# Side-chain replacements in a minibinder against an arginine ABC transporter ATP-binding protein

The surface this binder covers is a stretch of largely hydrophobic β-strands, bordered by helices and by loops carrying polar and charged groups. It belongs to the arginine ABC transporter ATP-binding protein from Pseudomonadota. All structures and outcomes here come from computation rather than measurement.

Target sequence: MACPSIDAKSRQINAIRQRVSMVFQRFNLFPHRTALENVMEGPVHVKGESVAQATARAKDLLASVGLAEKTQHYPRQLSGGQQQRVAIARALAMEPEAILFDEPTSALDPELVGEVLSVMRALADKGMTMVVVTHEMDFARSVSDRTLFLDGGRIAEQGPSRDVLTQPKNERVRDFLKRVTHAESLTS

Starting binder, 64 residues: RPKVFHIHEEPHSEDHKTLVYGLMWLIALEQWGLLPKGAEKLRKAVENRDTKEIRELLKVIIFQ

Predicted complex (target, then binder):
Amino acid sequence: MACPSIDAKSRQINAIRQRVSMVFQRFNLFPHRTALENVMEGPVHVKGESVAQATARAKDLLASVGLAEKTQHYPRQLSGGQQQRVAIARALAMEPEAILFDEPTSALDPELVGEVLSVMRALADKGMTMVVVTHEMDFARSVSDRTLFLDGGRIAEQGPSRDVLTQPKNERVRDFLKRVTHAESLTS
Amino acid sequence: RPKVFHIHEEPHSEDHKTLVYGLMWLIALEQWGLLPKGAEKLRKAVENRDTKEIRELLKVIIFQ
């Protein structure tokens, strides 16, 4: 039962934070905790789940992102791609209605980008609601339903991702995508 | 019903990043009906490009 002195606004805000999770460009993992402990933190301390239940589910989540053998590793023992997959597992452990990704691959070495995008693609395929800030155009074209292209903080163009990302109407968007398409062909 | 939204922006300042975060959260709150009154306030702040108000609203939603 809620304490009478607890602000109703605080309970409402706390409920929202449990339903929407963020994945940041720079992981934000607890460096003194293992991958498993990072994934368990929200379920145990925010949702009040038992340690036994949270542990079992956290192991399953780490396995689902390809990290079954890394549960006892600390962030400093993990690559950037592995740390980001731990962060995704941590977000999933809260059982969110939506996940917000803020440039999840932009700080990773190129060889590690694919493993993170693969996890995100699997989530999208399973119907996870996602808002993704990214410059990975192949990912956006293949996975996202709608694209909002901002120029100077204003929406320059928005609509179905295929339309915006392949046949933009806005000249600045068209010029940008022309340069990105050329760069993508050089890097394959 | 759209489920995956892509946002493209190259942040040039903290104000641009604040606008992007405001938009991310606005999509989440409105698309899925979370916190309707808070979503209304955030929408107005985003439409007005009021980065100070966006920052204050997000502080309440995301932190503390």
């Amino acid at each position: 039962m809620a304490c009478p002195s607890i602000d109703a606004k605080s309970r409402q805000i706390n409920a929202i934070r449990q339903r929407v999770s963020m994945v940041f460009q720079r992981f934000n993992l607890f460096p003194h905790r293992t991958a498993l402990e990072n994934v368990m933190e929200g379920p145990v301390h925010v949702k009040g789940e038992s340690v036994a239940q949270a542990t079992a589910r956290a192991k399953d989540l780490l396995a689902s992102v390809g990290l079954a053998e890394k549960t006892q590793h600390y962030p400093r023992q993990l690559s950037g791609g592995q740390q980001q997959r731990v962060a995704i597992a941590r977000a999933l452990a809260m059982e969110p209605e939506a996940i917000l990704f803020d440039e999840p691959t932009s700080a990773l070495d190129p060889e590690l980008v694919g493993e993170v995008l693969s996890v995100m693609r699997a989530l999208a395929d399973k119907g996870m609601t996602m808002v993704v800030v990214t410059h990975e155009m192949d990912f956006a074209r293949s996975v996202s339903d709608r694209t909002l292209f901002l120029d100077g903080g204003r929406i320059a163009e928005q609509g179905p991702s295929r339309d915006v990302l392949t046949q933009p109407k806005n000249e600045r968007v068209r010029d940008f995508l022309k340069r990105v398409t050329h760069a993508e062909s050089l890097t394959s | 019903r759209p489920k995956v939204f892509h946002i493209h922006e190259e942040p040039h300042s903290e104000d641009h990043k604040t606008l992007v975060y405001g938009l991310m959260w606005l999509i989440a709150l409105e698309q899925w009906g979370l916190l309707p009154k808070g979503a209304e306030k955030l929408r107005k702040a985003v439409e007005n490009r009021d980065t100070k108000e966006i920052r204050e609203l997000l502080k309440v939603i995301i932190f503390q």

Binder residues 4 to 8 form a strand that pairs with target Met130 to Thr134 on one side and Asp145 to Leu150 on the other. The binder's first helix lies across the neighbouring side chains. Each step modifies the template, meaning the best design so far.

## Step 1: Lys3Phe

Our model estimates that Lys3Phe greatly diminishes binding. In the loop before the binder's strand, lysine touches target Gly127 and hydrogen-bonds to its backbone. Phenylalanine leans on target Arg146 instead and gives up a backbone bond to Asp145, while binder His6 loses its bond to target Thr147. The bulky ring may unsettle the strand's seating. The template keeps lysine.

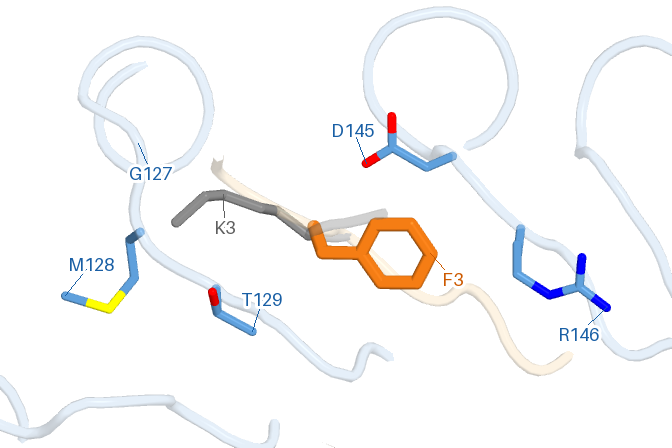
Lys3Phe near target Gly127, Asp145 and Arg146, with the old side chain gray, the new one orange and target residues blue. These views use one predicted model apiece and draw its polar contacts as dashes; the description keeps to bonds found in a majority of the models.

## Step 2: Val4Lys + Glu9Ile

I'd call Val4Lys + Glu9Ile a predicted loser for binding. Lysine preserves the strand pairing but loses valine's contact with target Met130, and isoleucine, in the following loop, trades target Leu150 for Val133. Placing a charge in valine's mostly nonpolar niche is a plausible cost, although the replacements are not separated. Neither is kept.

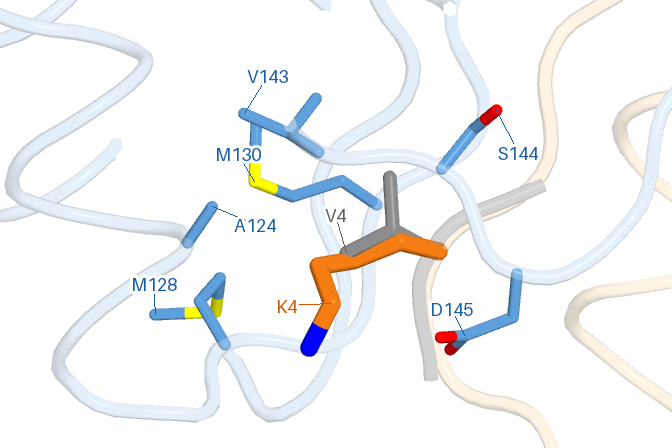
Val4Lys among target Ala124, Met130, Val143 and Ser144.

## Step 3: Pro11Asp + Trp32Ile

Pro11Asp + Trp32Ile is predicted to render the binder more potent. Loop position 11 makes no lasting target contact with either side chain. In the first helix, Trp32 is also unengaged, whereas isoleucine meets target Arg19 and Glu97 and bonds to Arg19 through its backbone. This foothold may explain the gain, though a change in the loop could contribute. Both replacements enter the template.

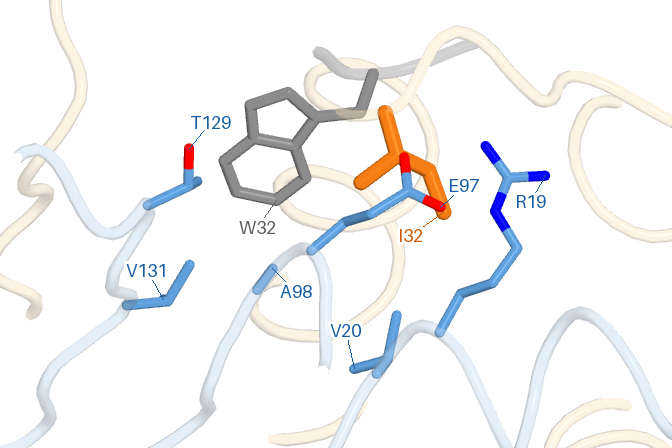
Trp32Ile beside target Arg19, Val20 and Glu97.

## Step 4: Lys3Tyr + His6Tyr

With Lys3Tyr + His6Tyr, binding is expected to be poorer. Tyr3 loses the contacts with target Gly127. In mid-strand, Tyr6 reaches target Met137 but drops the hydrogen bond to Thr147, and binder Ile7 loses its backbone pairing with target Thr134. Either ring might be too bulky for its place, and the template stays unchanged.

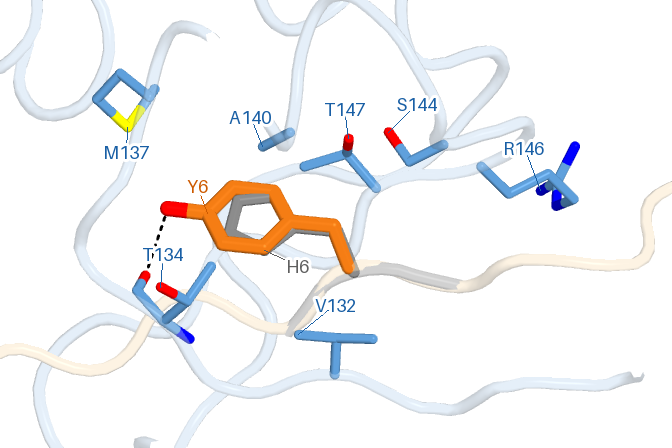
His6Tyr among target Thr134, Met137, Ala140 and Thr147.

## Step 5: Lys3His + Val4Met

The Lys3His + Val4Met change is neutral for predicted binding. Histidine stays against target Gly127 and finds a hydrogen bond to the Met128 backbone. Methionine retains target Met130 and extends to Val132 and Phe139. Each seems to preserve its predecessor's role, polar at 3 and hydrophobic at 4, but neither is carried forward.

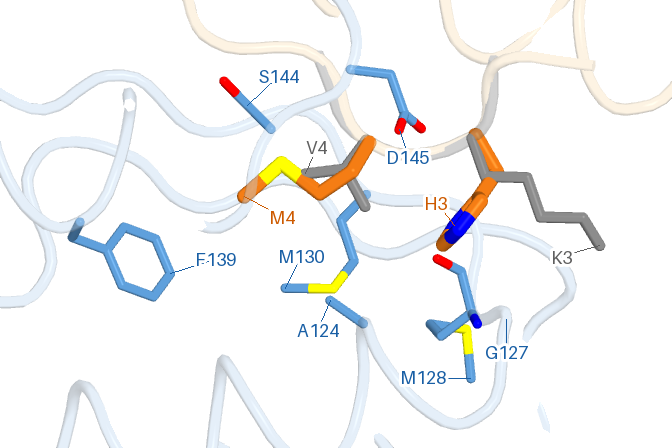
Lys3His + Val4Met near target Gly127, Met128, Met130 and Phe139.

## Step 6: Glu10Met

Our model estimates that Glu10Met leaves binding about the same. The loop glutamate touches only target Phe176, while methionine adds Phe149, Asp151, Arg172, Val173 and backbone pairing with Leu150. Losses at binder His6, Glu9 and His16 may offset this extra packing. Glutamate stays.

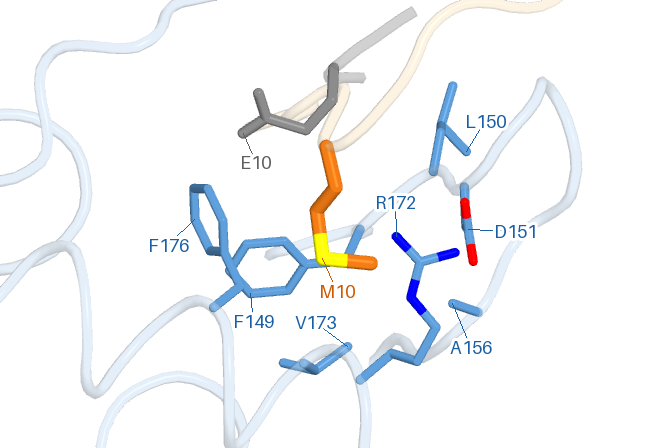
Glu10Met beside target Phe149, Arg172, Val173 and Phe176.

## Step 7: Phe5Asp + Gln64Tyr

I'd call Phe5Asp + Gln64Tyr a loser by a wide margin in the predictions. Aspartate keeps the strand pairing and forms a salt bridge with target Arg146, but it also puts a charge against Val131 where a hydrophobic ring was. That probably costs more than the bridge returns. The terminal replacement loses a backbone bond to target Arg17 and may share the blame. Both are dropped.

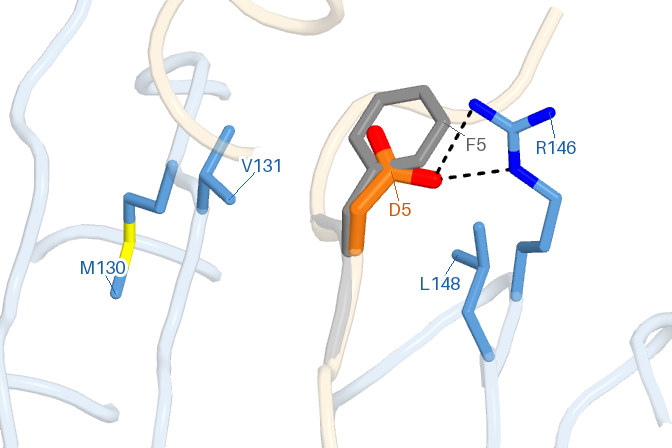
Phe5Asp beside target Val131, Arg146 and Leu148.

## Step 8: Phe5Tyr

As modelled, Phe5Tyr renders the binder neither more nor less potent. Tyrosine rests against the same target residues, Val131 and Arg146, suggesting that either aromatic ring serves. Binder Lys3 loses its bond to target Gly127, so that bond alone is unlikely to explain step 1. The template keeps phenylalanine.

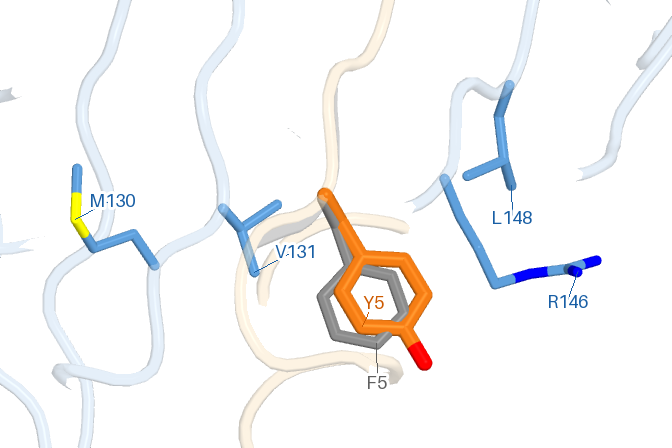
Phe5Tyr beside target Val131, Arg146 and Leu148.

## Step 9: His6Asn + His8Leu

If His6Asn + His8Leu is made, computed binding is comparable. Both strand positions retain their backbone pairing. Asparagine loses the hydrogen bonds to target Thr134 and Thr147, while leucine still lies against Phe149 and Phe176. A new salt bridge from binder Glu10 to target Arg172 may compensate. Both histidines stay.

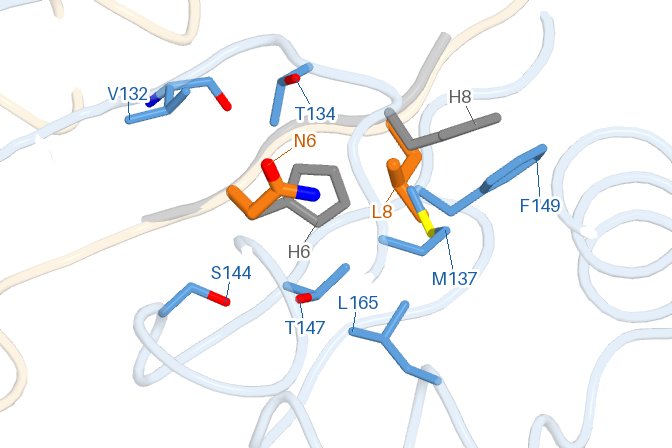
His6Asn + His8Leu among target Thr134, Thr147, Phe149 and Leu165.

## Step 10: His8Gln + His16Gln

The His8Gln + His16Gln change comes out neutral for modelled binding. Gln8 hydrogen-bonds to target His135 and still touches Phe149 and Phe176. In the first helix, position 16 shifts its hydrogen bond from target Gly152 to Gly153 and loses some packing. These look like roughly even exchanges, and neither is adopted.

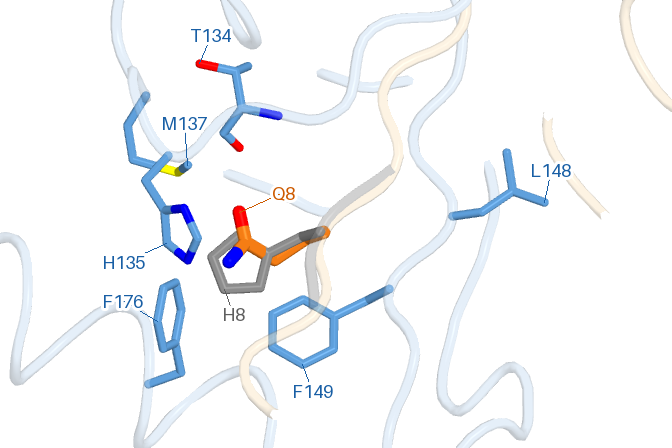
His8Gln near target His135, Phe149 and Phe176.

## Step 11: Glu9Phe

By our model's estimate, Glu9Phe does not change binding. The ring contacts target Val133 in place of Leu150, and the backbone bond to His135 survives. Meanwhile binder Val20 loses target Val133, so hydrophobic contact seems merely redistributed. The template is unchanged.

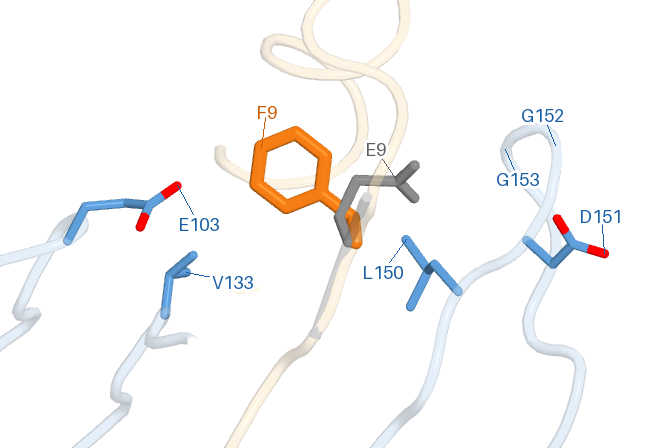
Glu9Phe near target Val133 and Leu150.

## Step 12: Glu10Gln

I'd call Glu10Gln neutral for predicted binding. Glutamine sits against target Phe176 just as glutamate does, suggesting that the negative charge matters little here. It is not carried forward.

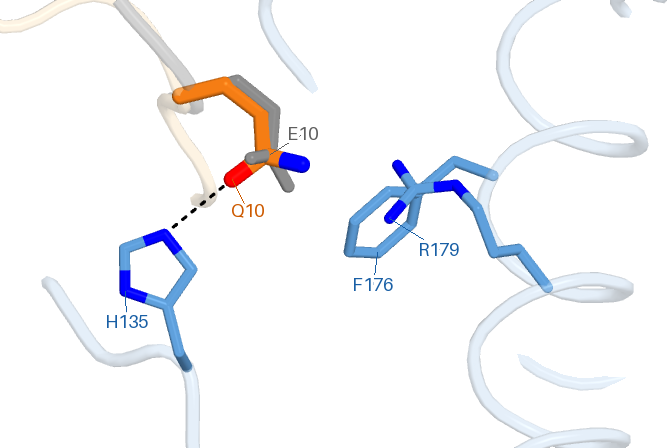
Glu10Gln beside target His135, Phe176 and Arg179.

## Step 13: Glu9Asn + Val60Met

Glu9Asn + Val60Met leaves the binder's predicted potency about where it is. Asparagine loses target Leu150 but retains the backbone bond to His135, which needs no particular side chain. In the binder's tail, methionine touches target Ile13 as valine does. Neither joins the template.

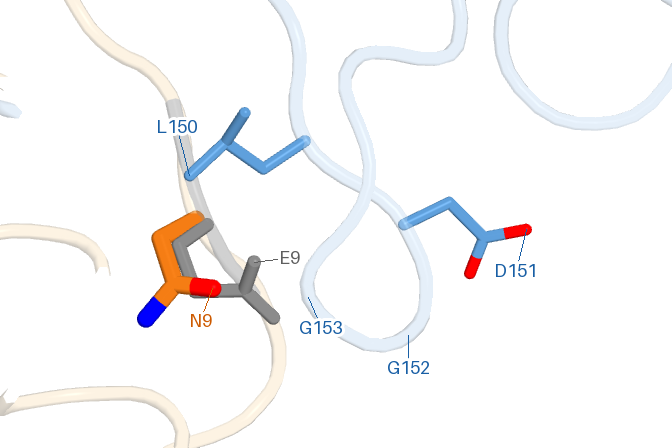
Glu9Asn near target Leu150, Asp151, Gly152 and Gly153.

## Step 14: His16Val + Gly38Phe

With His16Val + Gly38Phe, binding is expected to be better. Valine stays against target Gly152 without histidine's hydrogen bond, and binder Glu9 now bonds to the backbones of target Gly152 and Gly153. Binder Ile32 loses its hold on target Arg19.

Position 38, in the second helix, has no persistent target contact before or after. The smaller valine may make room for Glu9, or replacing glycine may steady the helix, so the credit cannot be assigned. Both enter the template.

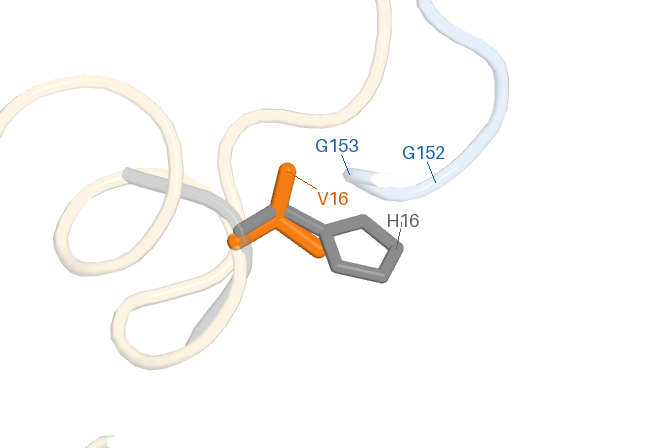
His16Val beside target Gly152 and Gly153.

## Step 15: His8Leu

The His8Leu change is computed to be neutral for binding. Leucine retains target His135, Phe149 and Phe176 and adds Met137, while binder Glu9 and Glu10 lose hydrogen bonds to target His135. Filling this space appears to matter more than histidine's polarity. The template keeps His8.

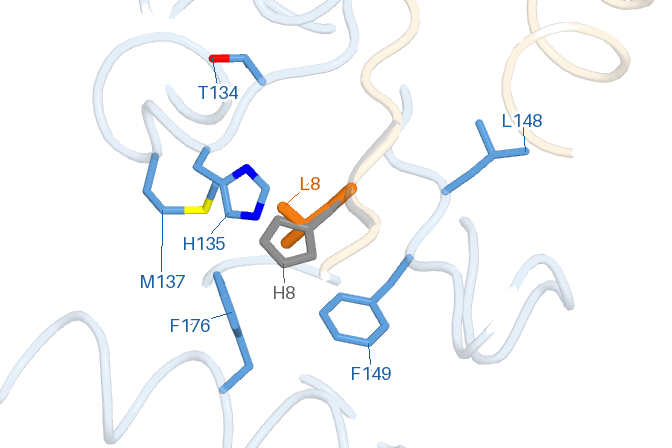
His8Leu among target His135, Met137, Phe149 and Phe176.

## Step 16: His8Tyr + Tyr21Leu

Our model estimates no real change in binding from His8Tyr + Tyr21Leu. Tyr8 exchanges target Phe176 for Met137. In the first helix, Leu21 keeps target Met22 but lacks the hydroxyl that bonds to Asp102, so that bond seems dispensable in this combination. Neither replacement is retained.

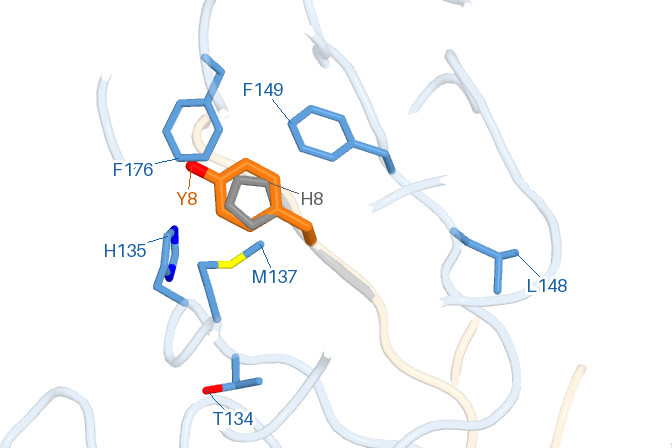
His8Tyr among target His135, Met137, Phe149 and Phe176.

## Step 17: Val60Gly

I'd call Val60Gly a predicted winner for binding. Valine rests on target Ile13 and bonds through its backbone to Arg17, whereas glycine only grazes them. However, binder Ile61 now reaches target Ile13, and binder Ile62 reaches target Met22. Farther away, binder Lys17 gains a salt bridge with target Asp102.

Glycine's flexibility may let the tail settle its hydrophobic side chains onto the target, a freedom that methionine in step 13 would not provide. The replacement is kept.

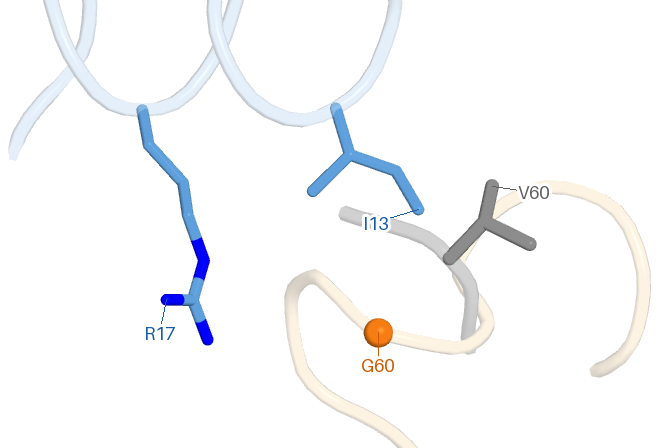
Val60Gly beside target Ile13 and Arg17.

## The resulting design

The best design overall carries Pro11Asp + His16Val + Trp32Ile + Gly38Phe + Val60Gly. It is predicted to bind far better than the start, with a confidently modelled interface in which binder Phe38 now touches target Ile16.

Final sequence: RPKVFHIHEEDHSEDVKTLVYGLMWLIALEQIGLLPKFAEKLRKAVENRDTKEIRELLKGIIFQ

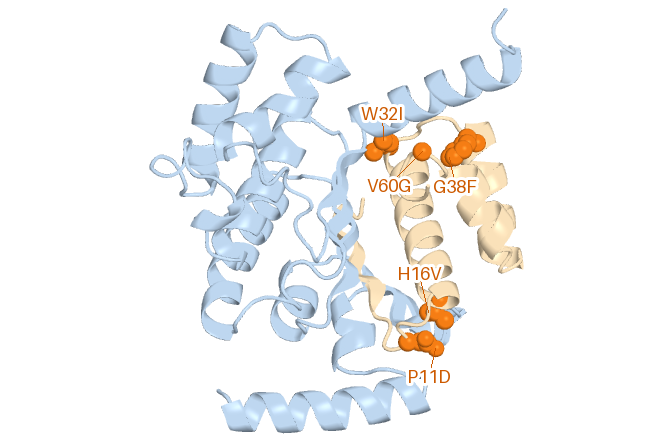
The whole final complex, with the target pale blue, the binder pale orange and side chains that differ from the start as orange spheres.

## What this target wants from a binder

The predictions favor a binder strand at positions 4 to 8 that is paired along both edges. They support a hydrophobic side chain at 4, an aromatic ring at 5 and a modestly sized polar one at 6, preceded by lysine or histidine at 3. Positions 8 to 10 accept varied chemistry, and extra contacts from replacements there bring no clear gain.

In the binder's first helix, Leu23, Met24, Trp25 and Ile27 cover the target's hydrophobic strands, though no step tests them. Around this core, the favored design has valine at 16 and isoleucine at 32, each tested only with a partner replacement. Glycine at 60 appears to help the tail's isoleucines reach the target.

The replacements to avoid are phenylalanine at 3 and, on the less certain evidence of paired changes, tyrosine at 3 or 6 and a charge at 4 or 5, even one that offers a salt bridge.